User: Here is a target, a TfoX N-terminal domain-containing protein from Elstera: MAKPLPAPVSAAVLLLQVCLADQGEVRPRGMFGGYGFYLDDKIFGLWLYDGLFLKVDAQTKARFADAGFSPFDYTNDKGTLVTMPYYRIPMDQQAPDTLGPWVRLAVDAAKRSPSKVKKR

And here is the starting nanobody: QVQLQESGGGLVQAGGSLRLSCAASGSIFNLIMSGWYRQAPGKQRELLASIRGDGSTNYADSVKDRFTISRDNAKNTVYLQINSLKPEDTAVYYCNSLYNDGDDELGDYWGQGTQVTVSS

A model of the two together, with the target as the first chain:
Amino acid sequence: MAKPLPAPVSAAVLLLQVCLADQGEVRPRGMFGGYGFYLDDKIFGLWLYDGLFLKVDAQTKARFADAGFSPFDYTNDKGTLVTMPYYRIPMDQQAPDTLGPWVRLAVDAAKRSPSKVKKR
Amino acid sequence: QVQLQESGGGLVQAGGSLRLSCAASGSIFNLIMSGWYRQAPGKQRELLASIRGDGSTNYADSVKDRFTISRDNAKNTVYLQINSLKPEDTAVYYCNSLYNDGDDELGDYWGQGTQVTVSS
């Protein structure tokens, strides 16, 4: 049977779906510590550390940084700080009309990301 | 890609202890975080404990005084020490880890599970 989503994650999915309207179905996929958010099998967001993160790339990163949002970074098993191409969206930026532009940038970045090359 | 192998489960009397191990192999570079879940028959899978690369930990309230997560980076192994066991702790215990798989992708890996059975 399908696992029910935690309430904050269910709320995030509904919010993201509102932001994307009829552009496709937002699909959450469980992962350790949280969820990935997908549109057309491309990840565009994360739920980790009780927070919403949205994907960036070289074209969009500066806008997230200039807004004062923090990147997703972590310390790996060698003690090295690694930065992933995602930025945390503060709660005060998560109303639908405020979040919408950020979500669209994230989906655009996800679409620009290369698909994995099929092995063969 | 990463393979996770749990061990250390078994039958134990109430009040007893076990140490569960989760050994990682394969492309085990760039760990983000690891943790343990359990699932009893007919119940939802429950997150118990997590540990990040920097050693920081988090625990579910239901177990935080009885369970301890730790990691041996030299052995690429995550442990769950489970003390003061009760019959309601009977479940299959699963290791789960999140890795940076490159190309802006996250890899979510699960072990096969190890059975813990607590007799009264």

How does it sit?

Expert: With residues numbered sequentially along each chain, CDR1 lies against target Y74, N76, D77 and K78, while CDR3 spans target M31, L46, M84 and P85. Several binder residues, including framework Y37 and L47, surround target F32. All structures and outcomes here come from computational prediction of the interface, not from measurement.

User: What happens if the binder takes I32Y and M33Q together?

Expert: I32 rests on target Y74, and M33 on target F32 and Y49. Computed binding drops sharply, with no reliable placement of the binder. Added bulk or added polarity could be responsible, but the two changes can't be separated.

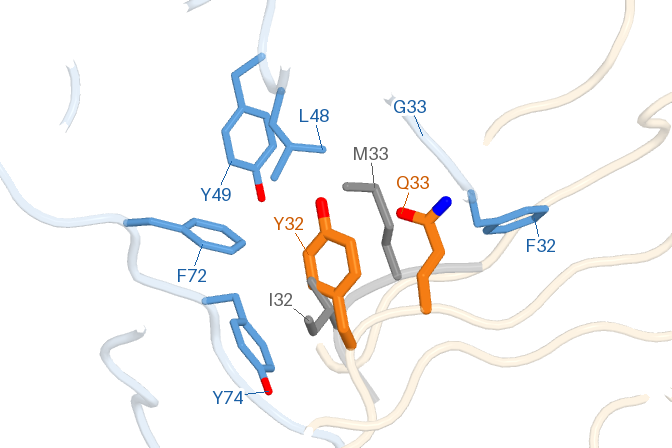
I32Y and M33Q near target F32, Y49 and Y74, with old side chains gray, new ones orange and target residues blue. In every panel, a dashed line is a polar contact in that particular model; the text goes by what most predictions agree on, which may be fewer bonds.

User: And I32G with N100T?

Expert: Both original residues meet target Y74, N100 through a hydrogen bond, and N100 also touches target M84. The pair is predicted to destabilize the complex greatly. The pose becomes uncertain, perhaps because Y74 loses two partners at once.

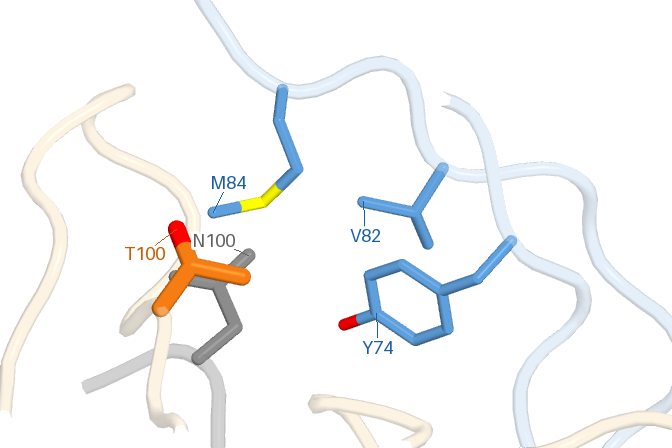
N100T beside target Y74, V82 and M84.

User: Binder N30 hydrogen-bonds to target N76 and, through backbone, to D77. What does N30I do?

Expert: Computed binding goes down, and no dependable pose emerges. Isoleucine's side chain cannot hydrogen-bond, which probably matters beside this polar stretch.

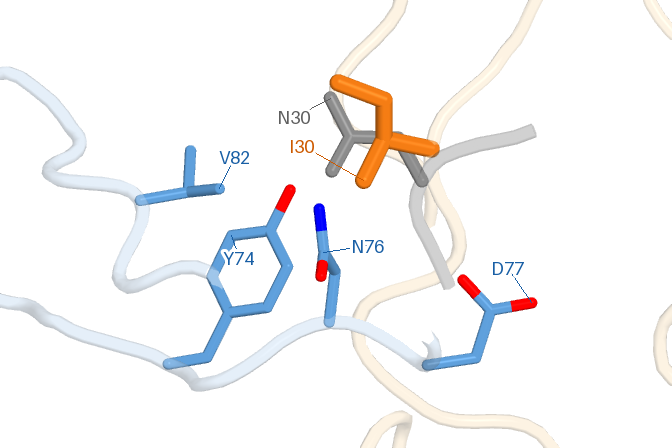
N30I near target Y74, N76 and D77.

User: What about F29G?

Expert: F29 leans against target K78. Removing the ring is predicted to destabilize the complex. Glycine keeps no consistent contact, and although binder N73 now meets target D77, that apparently doesn't replace a ring lying along the lysine.

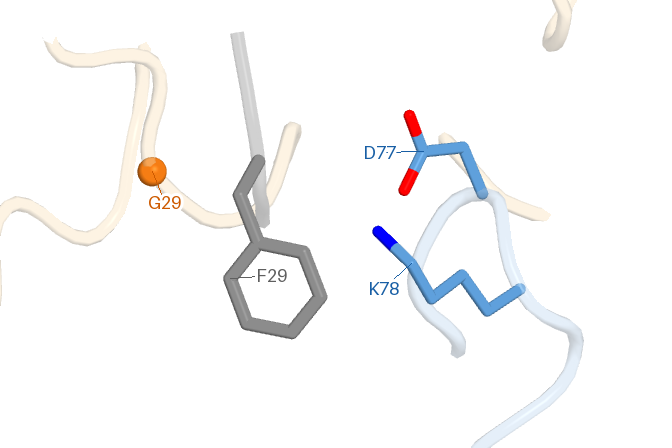
F29G with target D77 and K78.

User: How does D108A fare?

Expert: D108 touches target M31 and hydrogen-bonds to the backbone of target F32. With alanine, computed binding falls steeply and the binder can't be placed with confidence. The carboxylate likely anchors this target loop.

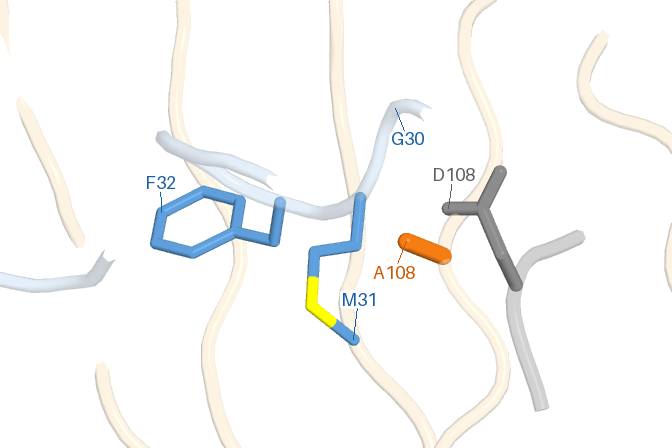
D108A beside target M31 and F32.

User: Binder G53 only grazes target T75 and N76. What comes of G53T?

Expert: Computed binding declines. Threonine hydrogen-bonds to the backbone of target T75, and binder L98 reaches target F32. However, binder N30 loses its bond to target N76 and binder D54 leaves T75, so the new bond seems to come at its neighbours' expense.

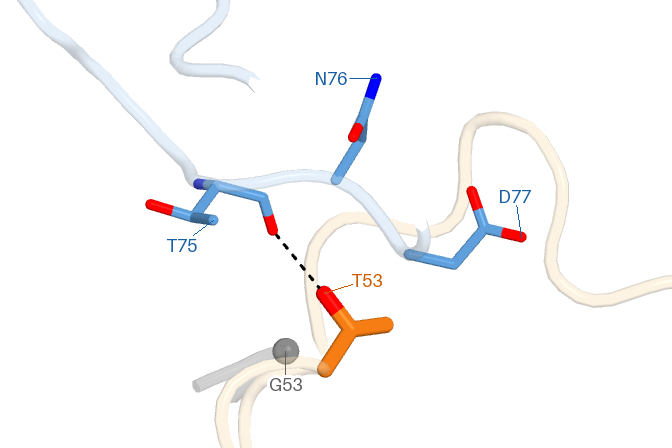
G53T near target T75, N76 and D77.

User: And D54I, next door?

Expert: D54 sits against target T75. The change is predicted to destabilize the complex. Isoleucine merely brushes target T75, N76 and G79. Binder N73 gains target D77, but binder N100 loses its bond to target Y74. A hydrophobic group may find little to bury here.

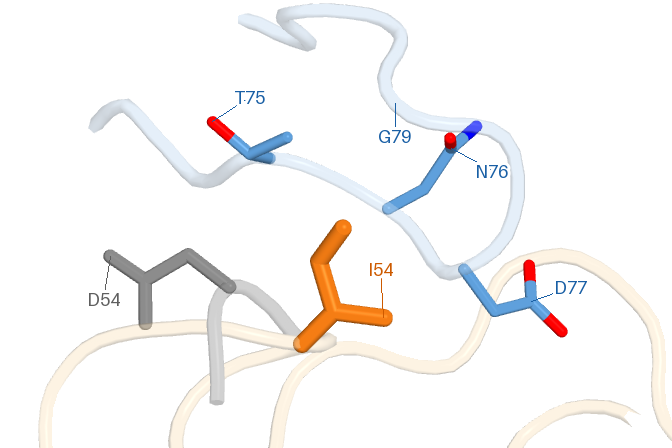
D54I with target T75, N76 and G79.

User: What does S34I do?

Expert: S34 makes only glancing contact with target F32. Computed binding goes down. Isoleucine's contact is just as faint, so the contacts don't explain the loss.

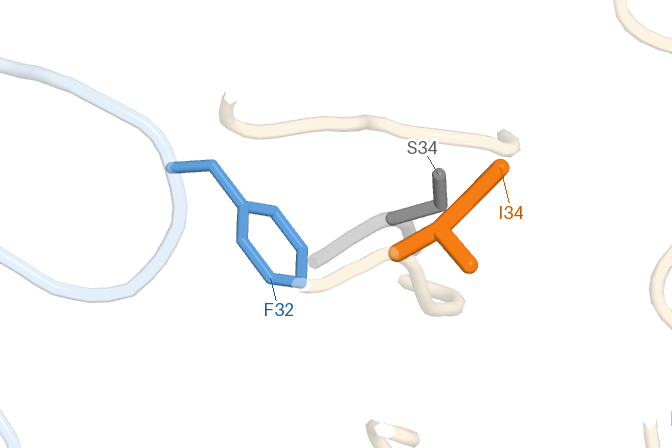
S34I beside target F32.

User: What about L31F?

Expert: L31 lies against target D77 and shares a backbone hydrogen bond with it. Computed binding goes up, making this design the baseline. F31 still touches D77, without that bond, and binder R71 and N73 join it there. The ring may settle the loop so that more of the binder meets D77.

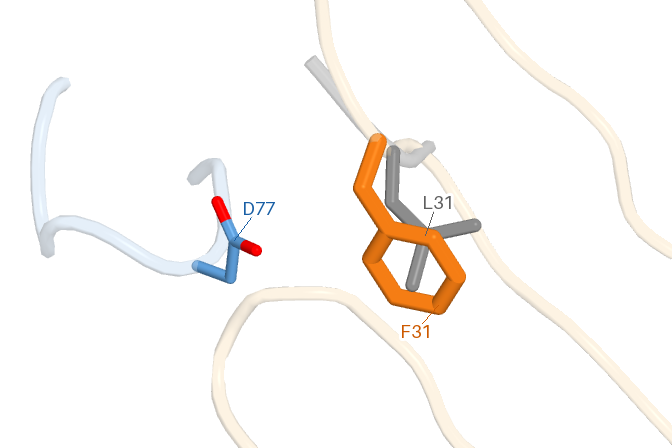
L31F next to target D77.

User: With L31F carried forward, how does D104G fare?

Expert: In this baseline, D104 touches target P85, forms a salt bridge with target K55, and hydrogen-bonds to target S113 and, through backbone, Y86. The change is predicted to stabilize the complex and joins the baseline. Glycine keeps only the Y86 bond, while binder D103 gains a backbone bond to K55. Glycine's flexibility may let CDR3 fit well enough to outweigh the lost salt bridge.

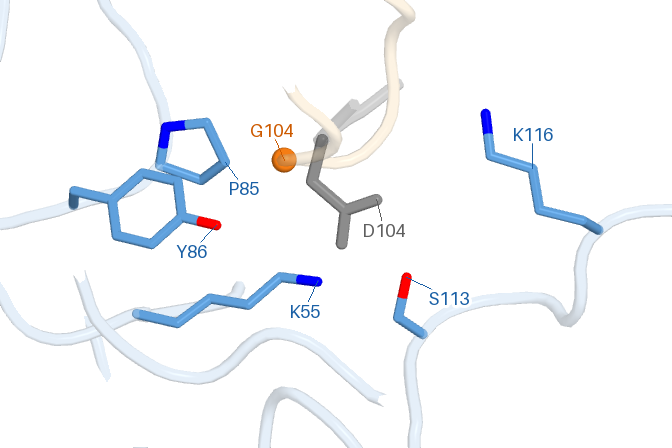
D104G among target K55, P85, Y86 and S113.

User: What does I32G do by itself?

Expert: I32 still rests on target Y74. Computed binding plunges, leaving no trustworthy pose. This change alone is enough on the present baseline, suggesting that Y74 needs isoleucine's hydrophobic surface.

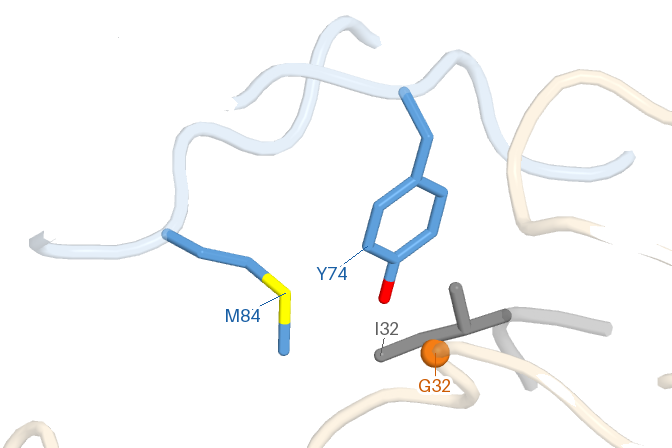
I32G near target Y74 and M84.

User: Binder L98 contacts target M31. What happens with L98F?

Expert: It is predicted to destabilize the complex severely. The binder's position becomes unclear, possibly because a rigid ring doesn't fit where leucine does.

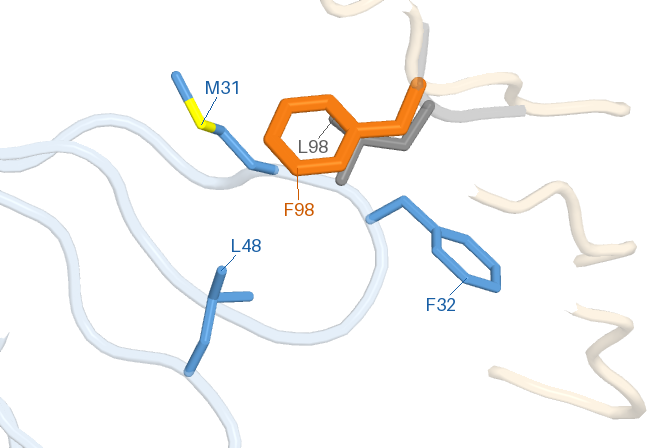
L98F with target M31, F32 and L48.

User: And G35F?

Expert: G35 lies at the very edge of contact with target F32. Computed binding goes far down, and the prediction settles on no pose. The added ring probably takes space that F32 needs.

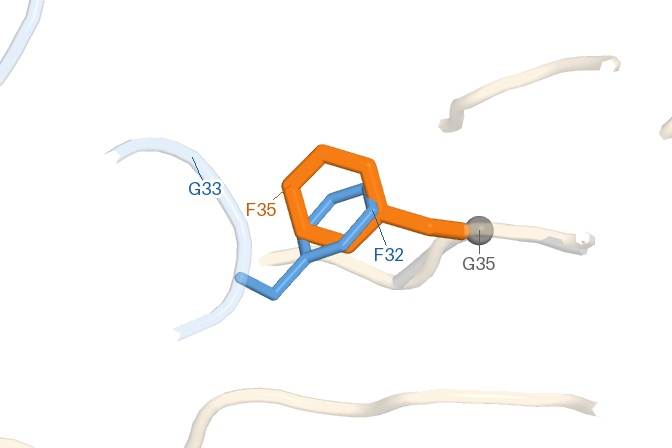
G35F laid onto the baseline's pose, near target F32 and G33.

User: How about R52N with G53N?

Expert: R52 rests against target Y49, while G53 skims target T75, N76 and D77. Together the changes raise computed binding, and both enter the baseline. N52 hardly reaches Y49, but N53 meets target Y74. Binder N30 now hydrogen-bonds to Y74, I32 reaches target F72, and L98 reaches target L48. Binder F31 and R71 loosen from D77, and D54 from T75. Closer gathering around Y74 may explain the gain, though neither change can be credited alone.

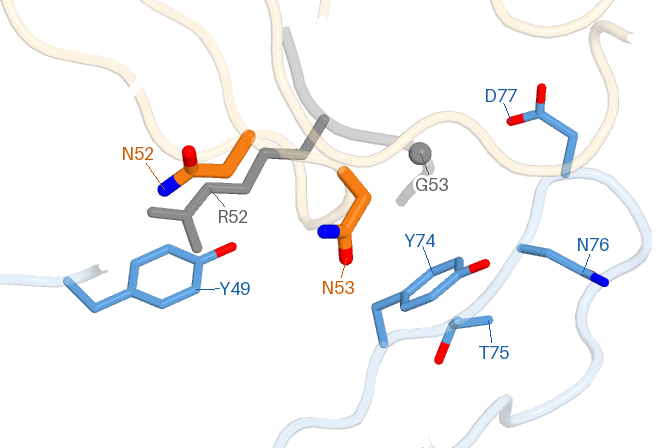
R52N and G53N near target Y49, Y74 and T75.

User: What does L98G do on this baseline?

Expert: L98 now touches both target M31 and L48. Computed binding falls heavily, and no reliable pose remains. Glycine presumably leaves a gap between those hydrophobic side chains.

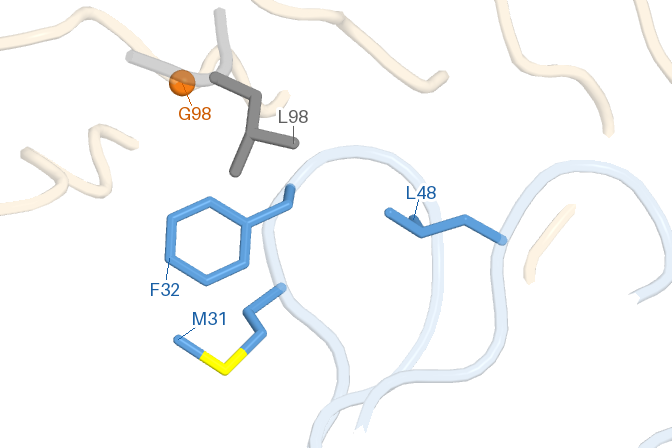
L98G beside target M31, F32 and L48.

User: And L98F in this setting?

Expert: It replaces the same leucine between target M31 and L48, and again is predicted to destabilize the complex greatly. The binder can't be placed. Taken with glycine, this suggests a space suited to leucine's size and shape.

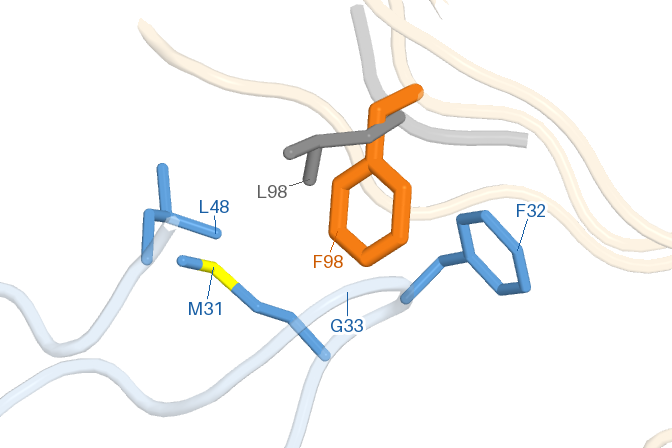
L98F laid onto the baseline's pose, near target M31, F32 and L48.

User: What about N96Y?

Expert: N96 is one of the residues surrounding target F32. Computed binding drops steeply, with no credible pose. Tyrosine likely crowds the pocket holding F32.

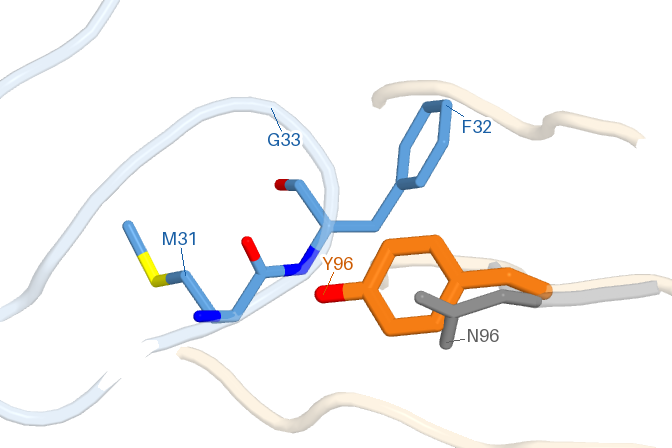
N96Y laid onto the baseline's pose, near target M31, F32 and G33.

User: Binder D103 now only brushes target K55 and S113. How does D103N fare?

Expert: A large destabilization of the complex is predicted. N103 holds no lasting contact. Binder E105 gains a salt bridge to K55, but binder N30, I32 and L98 lose their links to target Y74, F72 and L48, respectively. The charge may help position CDR3, though its faint contacts don't explain such distant losses.

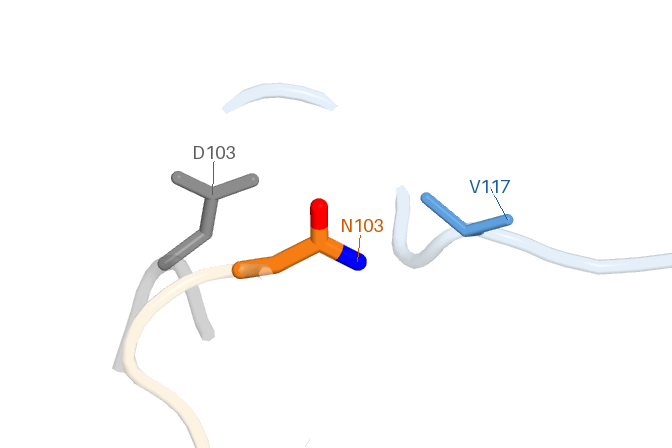
D103N with target V117.

User: What happens with G102N and L106F?

Expert: G102 grazes target K116, and L106 nestles against target M31, L46 and M84. Computed binding goes down sharply. N102 just skims target P85, while F106 touches target M31, I43, L46, L48 and Y86. Binder F31 and D103 gain backbone bonds to target Y74 and K55, respectively, but binder N30 and N100 lose their bonds to Y74, and L98 trades target L48 for F32. The ring may shift the binder, though G102N could contribute.

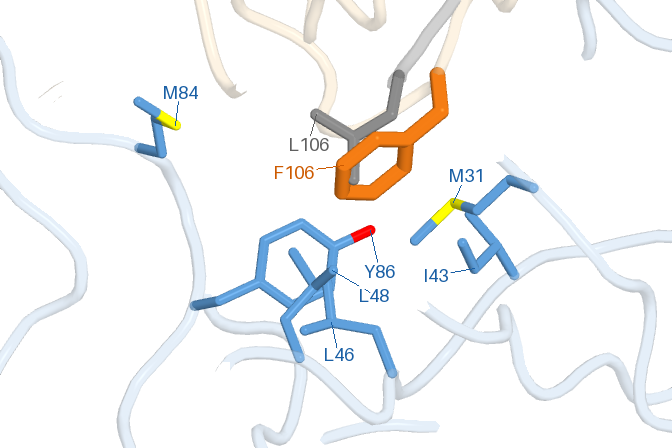
L106F among target M31, I43, L46, L48 and Y86.

User: Which design comes out best overall?

Expert: The one carrying L31F, R52N, G53N and D104G: QVQLQESGGGLVQAGGSLRLSCAASGSIFNFIMSGWYRQAPGKQRELLASINNDGSTNYADSVKDRFTISRDNAKNTVYLQINSLKPEDTAVYYCNSLYNDGDGELGDYWGQGTQVTVSS

Its computed binding is far above the starting design's, and its interface is confidently predicted.

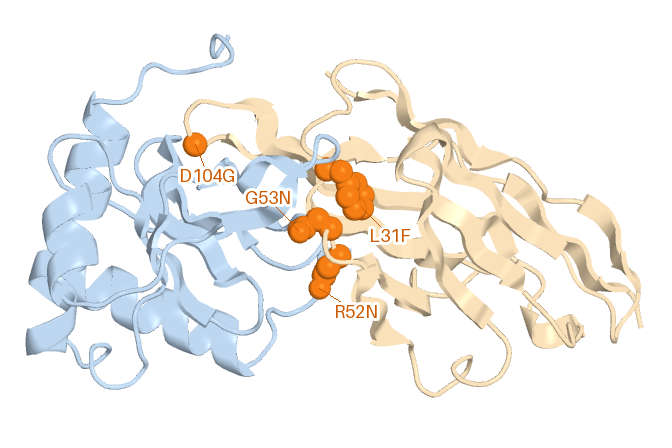
The final complex, with the target pale blue, the binder pale orange and side chains that differ from the start as orange spheres.

User: So what does this target want from a binder?

Expert: The predictions favor a close fit around target F32, M31 and Y74. Binder M33, Y37, L47, S50 and N96 enclose F32, with small residues kept at 34 and 35. Aliphatic L98 and L106 cover M31, while D108 bonds to the neighbouring backbone. Y74 takes hydrophobic contact from I32, contact from N53, and hydrogen bonds from N30 and N100.

Around the edges, they favor phenylalanine at binder positions 29 and 31, asparagine at 52 and 53 as a pair, aspartate at 54 and 103, and glycine at 104. They disfavor rings at 35, 96 and 98, glycine at 29, 32 and 98, isoleucine at 30, 34 and 54, and removing the charge at 103 or 108. New contacts tend not to raise computed binding when they come with lost hydrogen bonds to target Y74.